# Side-chain replacements in an antibody Fv against chloroplast IF-1

The target was chloroplastic translation initiation factor IF-1 from Mesangiospermae.

Target sequence: MKEQKWVHEGLITESLPNGMFRVRLDNEDLILGYISGRIRRSFIRILPGDRVKIEVSRYDSTRGRIIYRLRNKDSND

Starting Fv, numbered sequentially along each chain: VH: QVQLQESGPGLVKPSETLSLTCTVSGSSISSYNWHWVRQPPGKGLEGLGVILPRGKTYYNSALMSRVTISKDNSKSQVSLKMSSLTAADTAVYYCARGEEIFVPDVWGQGTTVTVSS VL: DIQMTQSPSSLSASLGDRVTISCSASQGLYGLLNWYQQKPDGTVKLLIYYANNLHSGVPSRFSGSGSGTDYTLTISSLQPEDIATYYCQQGLRVPLTFGGGTKLEIK

Co-folded model of the target and the binder:
Amino acid sequence: MKEQKWVHEGLITESLPNGMFRVRLDNEDLILGYISGRIRRSFIRILPGDRVKIEVSRYDSTRGRIIYRLRNKDSND
Amino acid sequence: QVQLQESGPGLVKPSETLSLTCTVSGSSISSYNWHWVRQPPGKGLEGLGVILPRGKTYYNSALMSRVTISKDNSKSQVSLKMSSLTAADTAVYYCARGEEIFVPDVWGQGTTVTVSS
Amino acid sequence: DIQMTQSPSSLSASLGDRVTISCSASQGLYGLLNWYQQKPDGTVKLLIYYANNLHSGVPSRFSGSGSGTDYTLTISSLQPEDIATYYCQQGLRVPLTFGGGTKLEIK
């Protein structure tokens, strides 16, 4: 069975342990986000306040994979 | 020192609306998350919902049609309203602060609410 | 909702004993598990947040561990003031859900 995935946009609201994040999707849902290998290899730092694209499986809609940082908000870095 | 004090009626009748107030001292309420949690007699803790700094609320889905959480930053107050009360709503009600959204780290003393004819 | 199961439901131990309390979740929590102490008078305090972080002002005899679905709270040397009911709570999603509690008494 081929897994179906949806890409959402959201806001990083909190940094969590072990490289995880609380993400508020544009539909207001709060989900757990983890960074993709692509983001990790690019040395992109994800911070609260950043907007992201997050890939969410229809199998588990409570967490997703952060695949893209839409806007660099590193003025506090 | 942050202190949370719940207040409200101790006895309410079925079908009425419960109104509880959490008064906060020693901390701003505008930058924190605020929880309401209850404990029925002899049972465990049940989360009712949370209000975030900007006013967004998230509720226990089993209760969300009956529960409203609000706050008044100028009065340092967080409020719970619960409509259509039944005996099953008899519990100790707590307010709690969360620096992190899902980590209630400072709790009030709790206030007992009995729903009875 | 995420279901939380605690064991044992009650426990009796001697002063100075090492006490462990277990918590199991119906799905992986990614370390987002908190522990609380409820005193007999109803006072609730946070002990441990995110599995293993000691909250400010909590005695160092308390510690937490675990990952995935399985977590433990340890009291290294039981003290008289530790008479309480202990609750785990998942911090992954709404609604907040708690374990059923472990009532700890001293022999």
């Amino acid at each position: 069975m081929k897994e179906q995935k949806w890409v959402h946009e959201g806001l990083i609201t909190e940094s969590l342990p072990n490289g995880m994040f609380r993400v508020r999707l544009d539909n207001e849902d709060l989900i757990l986000g983890y960074i993709s290998g692509r983001i990790r290899r690019s040395f992109i730092r994800i911070l609260p306040g950043d907007r992201v694209k997050i890939e969410v499986s229809r199998y588990d809609s409570t967490r997703g994979r952060i695949i893209y940082r839409l806007r660099n908000k590193d003025s506090n870095d | 020192q942050v202190q949370l004090q719940e207040s409200g009626p101790g006895l309410v009748k079925p079908s009425e609306t419960l109104s509880l107030t959490c008064t906060v001292s020693g901390s701003s309420i505008s930058s924190y998350n605020w929880h309401w949690v209850r404990q029925p007699p002899g049972k465990g803790l049940e989360g009712l919902g949370v209000i975030l700094p900007r006013g967004k609320t998230y509720y226990n889905s089993a209760l969300m049609s009956r529960v409203t959480i609000s706050k008044d930053n100028s009065k340092s107050q967080v409020s719970l309203k619960m409509s259509s009360l039944t005996a099953a709503d008899t519990a100790v009600y707590y307010c709690a602060r969360g620096e992190e959204i899902f980590v209630p780290d400072v709790w009030g003393q709790g206030t007992t609410v009995t729903v009875s004819s | 909702d995420i279901q939380m199961t605690q064991s044992p439901s009650s426990l009796s131990a001697s002063l100075g004993d090492r006490v462990t309390i277990s918590c199991s979740a119906s799905q992986g929590l990614y370390g987002l598990l908190n522990w609380y102490q409820q005193k007999p008078d109803g006072t609730v305090k946070l002990l441990i947040y995110y599995a293993n972080n000691l909250h400010s002002g909590v005695p160092s005899r308390f510690s937490g561990s675990g990952s995935g679905t399985d977590y433990t709270l340890t009291i290294s040397s039981l003290q008289p003031e530790d008479i309480a009911t202990y609750y785990c709570q998942q911090g992954l999603r709404v609604p907040l859900t708690f374990g059923g509690g472990t009532k700890l008494e001293i022999k």

All structures and binding effects described here were computed, and none was measured.

## Light p.Arg93Leu

Light Arg93, in CDR-L3, rested against target Thr62. With p.Arg93Leu, the predicted hold of the binder on the target was essentially unchanged. Leucine kept that contact, suggesting that it needed no positive charge. Elsewhere, heavy Glu100 settled against target Glu14, and heavy Lys56 lost its salt bridge to target Glu28. The starting Fv remained the working design.

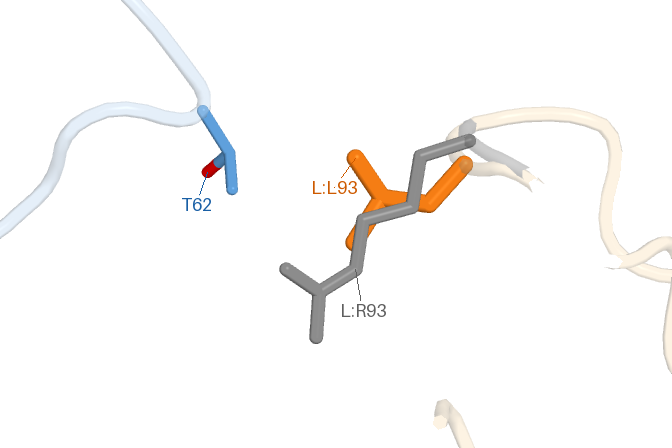
Light p.Arg93Leu beside target Thr62, with the old side chain gray, the new one orange and the target's residues blue. The close-ups each come from a single predicted structure, whose polar contacts are dashed; only those that persist from model to model count as bonds in the text.

## Light p.Tyr50His

Light Tyr50, in CDR-L2, lay against target Leu16 and Pro17. With p.Tyr50His applied, binding was presumably maintained. Histidine reached only Pro17, while heavy Glu100 again met target Glu14. A smaller flat ring apparently served about as well here, but the replacement was not kept.

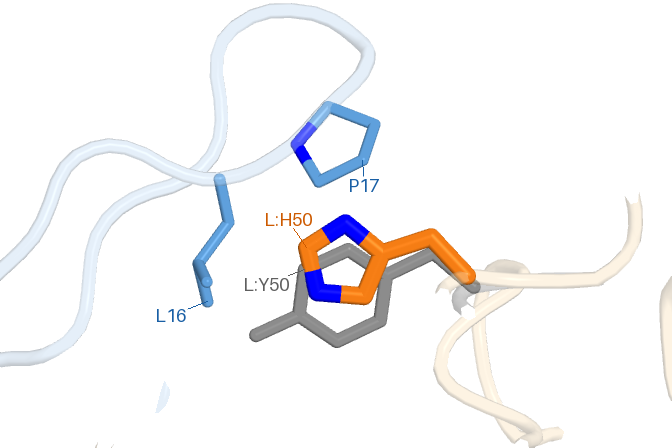
Light p.Tyr50His with target Leu16 and Pro17.

## Heavy p.Phe102Glu

Heavy Phe102, in CDR-H3, touched target Arg22 and Leu30. The p.Phe102Glu mutant was likely a far poorer binder than the working design and was discarded. No reliable bound arrangement emerged. Although glutamate can pair with arginine, it probably could not replace a nonpolar surface here, and burying its charge would be costly.

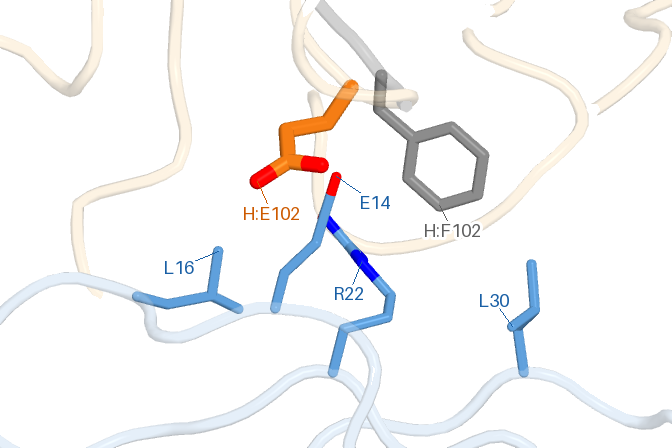
Heavy p.Phe102Glu laid onto the earlier design's pose, with target Glu14, Leu16, Arg22 and Leu30.

## Light p.Leu92Val

Light Leu92, in CDR-L3, hydrogen-bonded to target Arg22 through its backbone and leaned on target Leu32. Where p.Leu92Val was made, predicted affinity climbed, and this mutant became the working design. Valine kept the backbone bond but fell short of target Leu32, which light Leu32 now touched in place of target Leu16. The shorter side chain may have let neighboring residues seat better.

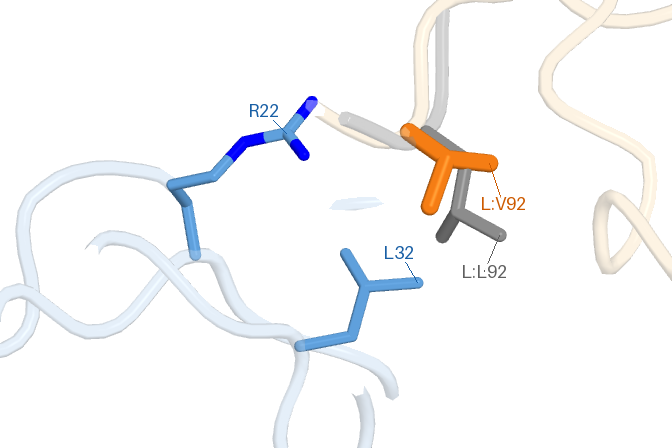
Light p.Leu92Val with target Arg22 and Leu32.

## Heavy p.Phe102Met

In the new working design, heavy Phe102 touched only target Arg22. With p.Phe102Met, the modelled hold on the target tightened, and the replacement was carried forward. Methionine still met Arg22, while light Tyr30 gained a hydrogen bond to target Thr62 and light Arg93 left that residue. A flexible, nonpolar side chain plausibly fitted this space better than a rigid ring.

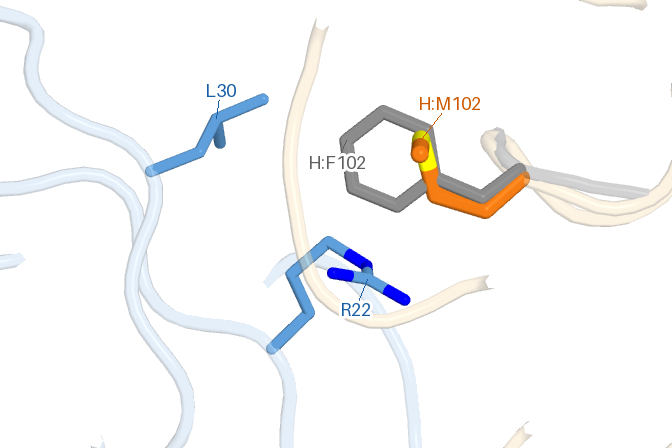
Heavy p.Phe102Met with target Arg22 and Leu30.

## Heavy p.Arg54Ala with light p.Tyr30Trp, p.Leu32Phe and p.Gly91Arg

Heavy Arg54, in CDR-H2, had no lasting target contact. In CDR-L1, light Tyr30 touched target Met20, Leu32, Thr62 and Arg63, and light Leu32 touched target Met20 and Leu32. The backbone of light Gly91 bonded to target Arg22.

With these replacements applied, binding was presumably much reduced, and the mutant was dropped. Its position on the target was uncertain. Larger side chains may have crowded the interface, and Arg91 could have repelled target Arg22, but no single cause was isolated.

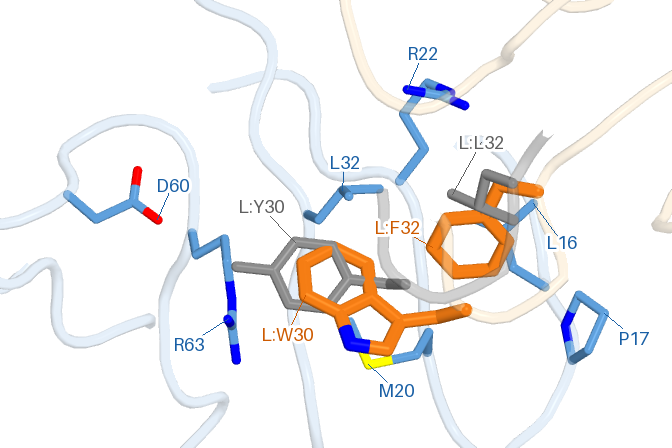
Light p.Tyr30Trp and p.Leu32Phe near target Leu16, Met20, Leu32 and Arg63.

## Light p.Tyr30Phe

Besides its packing, light Tyr30 hydrogen-bonded to target Thr62. The p.Tyr30Phe mutant was likely on par with the working design, which stayed in place. Phenylalanine lost the bond but still touched target Met20, Leu32, Thr62 and Arg63, so the ring seemed to matter more than the hydroxyl.

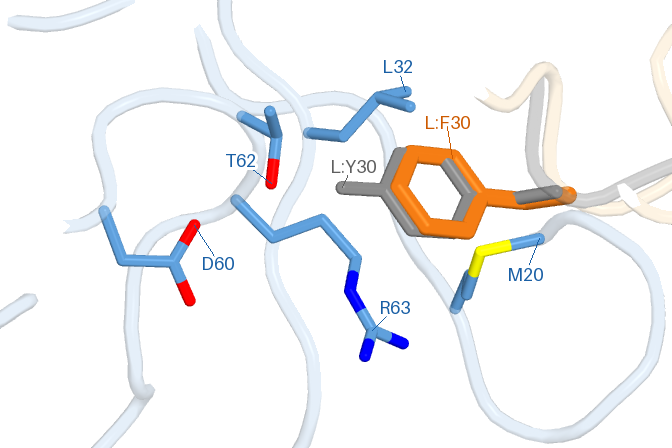
Light p.Tyr30Phe with target Met20, Leu32, Thr62 and Arg63.

## Heavy p.Ile101Val

Heavy Ile101, in CDR-H3, pressed against target Glu14 and bonded to it through its backbone. Where p.Ile101Val was made, computed affinity was preserved. Valine retained the bond and packed against target Arg22 instead, while light Leu32 regained target Leu16. Either branched side chain apparently supported the backbone bond, and the working design kept isoleucine.

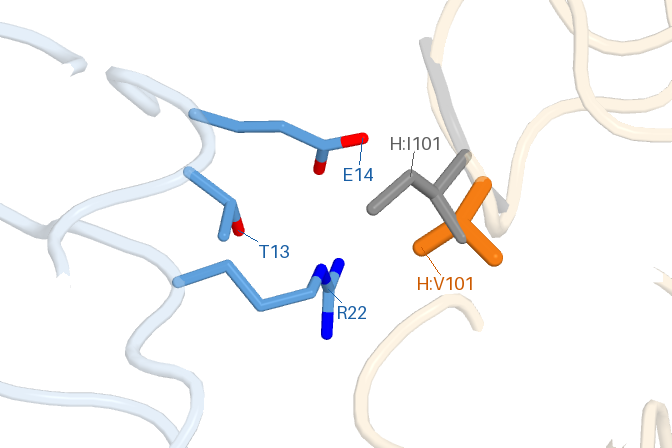
Heavy p.Ile101Val with target Thr13, Glu14 and Arg22.

## Heavy p.Glu100Asp with light p.Tyr30Val, p.Tyr50Phe and p.Gly91Pro

Heavy Glu100 sat near the similarly charged target Glu14. Light Tyr30 covered the target patch around Met20, light Tyr50 met target Leu16 and Pro17, and light Gly91 bonded to target Arg22.

With these replacements, the predicted hold loosened sharply, and none was kept. No dependable complex was modelled. Valine removed the ring at light 30, and proline may have distorted the backbone facing Arg22, though their effects could not be separated from the rest.

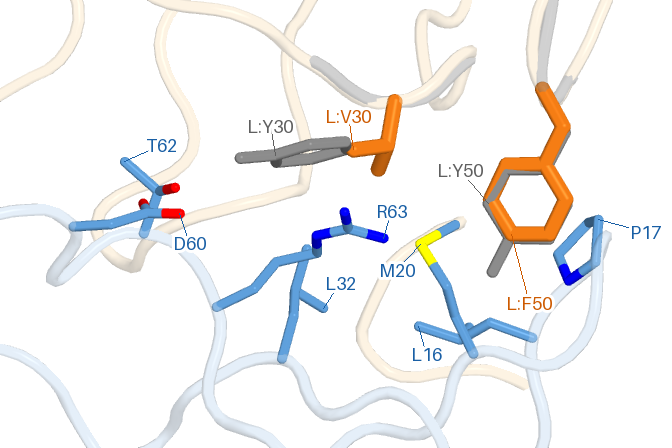
Light p.Tyr30Val and p.Tyr50Phe laid onto the earlier design's pose, near target Leu16, Pro17, Met20 and Arg63.

## Heavy p.Asn33Asp, p.Lys56Arg and p.Ile101Leu with light p.Tyr30Leu

Heavy Asn33, in CDR-H1, made no consistent target contact. Heavy Lys56 touched target Glu28, heavy Ile101 held target Glu14, and light Tyr30 lay across target Met20, Leu32, Thr62 and Arg63.

With this set applied, binding was presumably greatly reduced, so the working design stood. The mutant found no well-defined placement, leaving no contacts to explain the result. The added negative charge or the lost ring could have contributed.

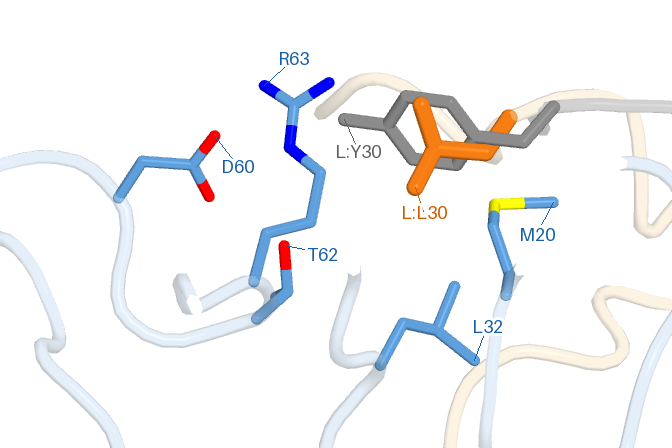
Light p.Tyr30Leu with target Met20, Leu32, Thr62 and Arg63.

## Heavy p.Met102Leu with light p.Tyr30Leu, p.Val92Leu and p.Val94Pro

Heavy Met102 touched target Arg22, and light Tyr30 occupied its usual patch. Light Val92 bonded to target Arg22 and by now also touched target Leu32, whereas light Val94 had no stable contact.

This mutant was likely a poorer binder than the working design and was set aside. Heavy Leu102 and light Leu92 kept their predecessors' contacts, and light Pro94 reached target Leu30. However, light Leu30 touched only target Met20 and Arg63, and light Leu32 lost target Met20. Thinner packing and the reversal of the earlier gain at light 92 were both plausible causes.

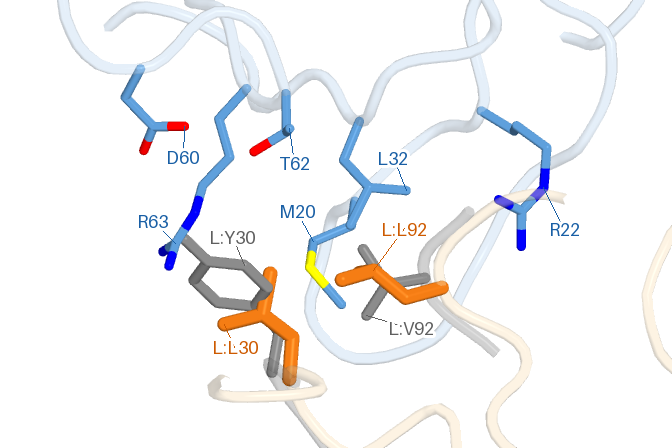
Light p.Tyr30Leu and p.Val92Leu near target Met20, Arg22, Leu32 and Arg63.

## Light p.Tyr50Ile

Light Tyr50 still lay against target Leu16 and Pro17. Where p.Tyr50Ile was made, predicted affinity fell steeply, and tyrosine was retained. Isoleucine touched only Pro17, while heavy Ile101 picked up target Leu30. Histidine had also lost Leu16 without a penalty, so that loss hardly explained the drop. Pro17 may have suited a flat ring better than a branched side chain.

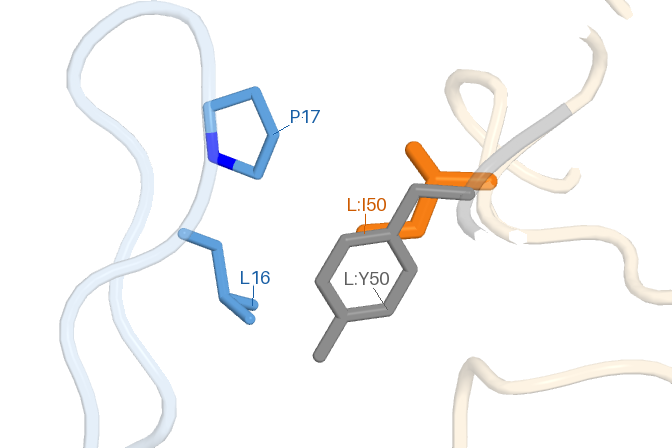
Light p.Tyr50Ile with target Leu16 and Pro17.

## Heavy p.Gly98Ala

Heavy Gly98, in CDR-H3, had no regular contact with the target. With p.Gly98Ala, the computed hold stayed about the same. Alanine made no steady contact either, so the loop seemed to tolerate a methyl group without benefit. The replacement was not adopted.

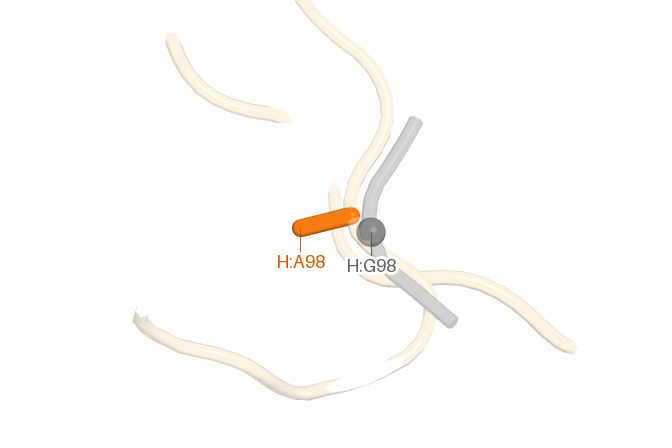
Heavy p.Gly98Ala, with no target residue close enough to be drawn.

## Heavy p.Glu100Asn

Heavy Glu100 placed its negative charge near that of target Glu14. With p.Glu100Asn applied, binding was presumably much weaker, and glutamate stayed.

Asparagine touched and hydrogen-bonded to Glu14, and light Tyr50 bonded to it too, but heavy Ile101 lost both its backbone bond and its packing there. Light Tyr30 switched its hydrogen bond from target Thr62 to Arg63, and light Leu32 reached target Leu16. Relieving an apparent repulsion may thus have displaced a more valuable backbone interaction.

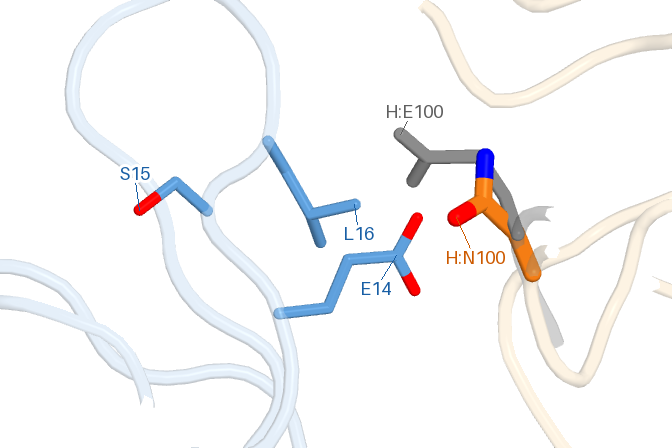
Heavy p.Glu100Asn with target Glu14, Ser15 and Leu16.

## Heavy p.Ile101Val with light p.Tyr30Phe, p.Arg93His and p.Val94Pro

Heavy Ile101 held target Glu14, and light Tyr30 covered the Met20 patch while bonding to target Thr62. Light Arg93 only grazed target Arg22, and light Val94 had no steady partner.

This mutant was likely a better binder than the working design and replaced it. Heavy Val101 kept the Glu14 backbone bond and touched target Arg22 and Leu30. Light Phe30 retained target Met20, Leu32 and Arg63. Light His93 brushed target Arg22 and Leu30, and light Pro94 brushed the latter.

In CDR-H2, heavy Leu52 reached target Leu30, while heavy Arg54 met target Arg24 and formed a salt bridge with target Glu28. Heavy Tyr58 lost its bond to the Glu28 backbone, heavy Met102 left target Arg22, and light Leu32 left target Met20. The gain may have reflected a resettling around target Leu30, but no single replacement could be credited.

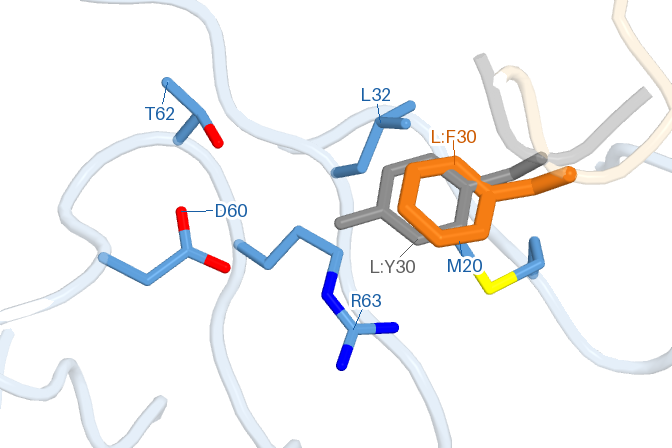
Light p.Tyr30Phe with target Met20, Leu32, Thr62 and Arg63.

## The final design

That last mutant was the best overall, with a confidently modelled interface and far better predicted binding than the starting Fv. It carried heavy p.Ile101Val and p.Phe102Met, and light p.Tyr30Phe, p.Leu92Val, p.Arg93His and p.Val94Pro.

Final sequence: VH: QVQLQESGPGLVKPSETLSLTCTVSGSSISSYNWHWVRQPPGKGLEGLGVILPRGKTYYNSALMSRVTISKDNSKSQVSLKMSSLTAADTAVYYCARGEEVMVPDVWGQGTTVTVSS VL: DIQMTQSPSSLSASLGDRVTISCSASQGLFGLLNWYQQKPDGTVKLLIYYANNLHSGVPSRFSGSGSGTDYTLTISSLQPEDIATYYCQQGVHPPLTFGGGTKLEIK

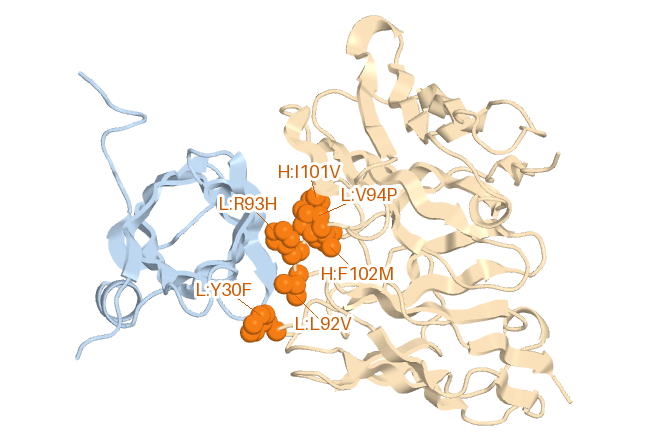
The whole final complex, with the target pale blue, the binder pale orange and side chains that differ from the start as orange spheres.

## What the predictions favored against IF-1

The predictions favored backbone hydrogen bonds from light Gly91 and Val92 to target Arg22, and from heavy 101 to target Glu14. Valine beat leucine at light 92 and matched isoleucine at heavy 101. At heavy 102, flexible, nonpolar methionine did best, despite ending without a direct contact.

Flat rings suited the target's nonpolar patches: phenylalanine or tyrosine at light 30 against Met20, Leu32 and Arg63, and tyrosine or histidine at light 50 against Pro17. In the final model, heavy Leu52, Tyr58 and Val101 surrounded target Leu30, while heavy Arg54 and Lys56 paired with target Glu28 and Asp29, respectively, although these contacts were not tested individually.

The predictions argued against glutamate at heavy 102, isoleucine at light 50 and asparagine at heavy 100. Replacing light Gly91, or putting tryptophan or an aliphatic residue at light 30, also accompanied predicted losses, but those changes were tried only in combinations.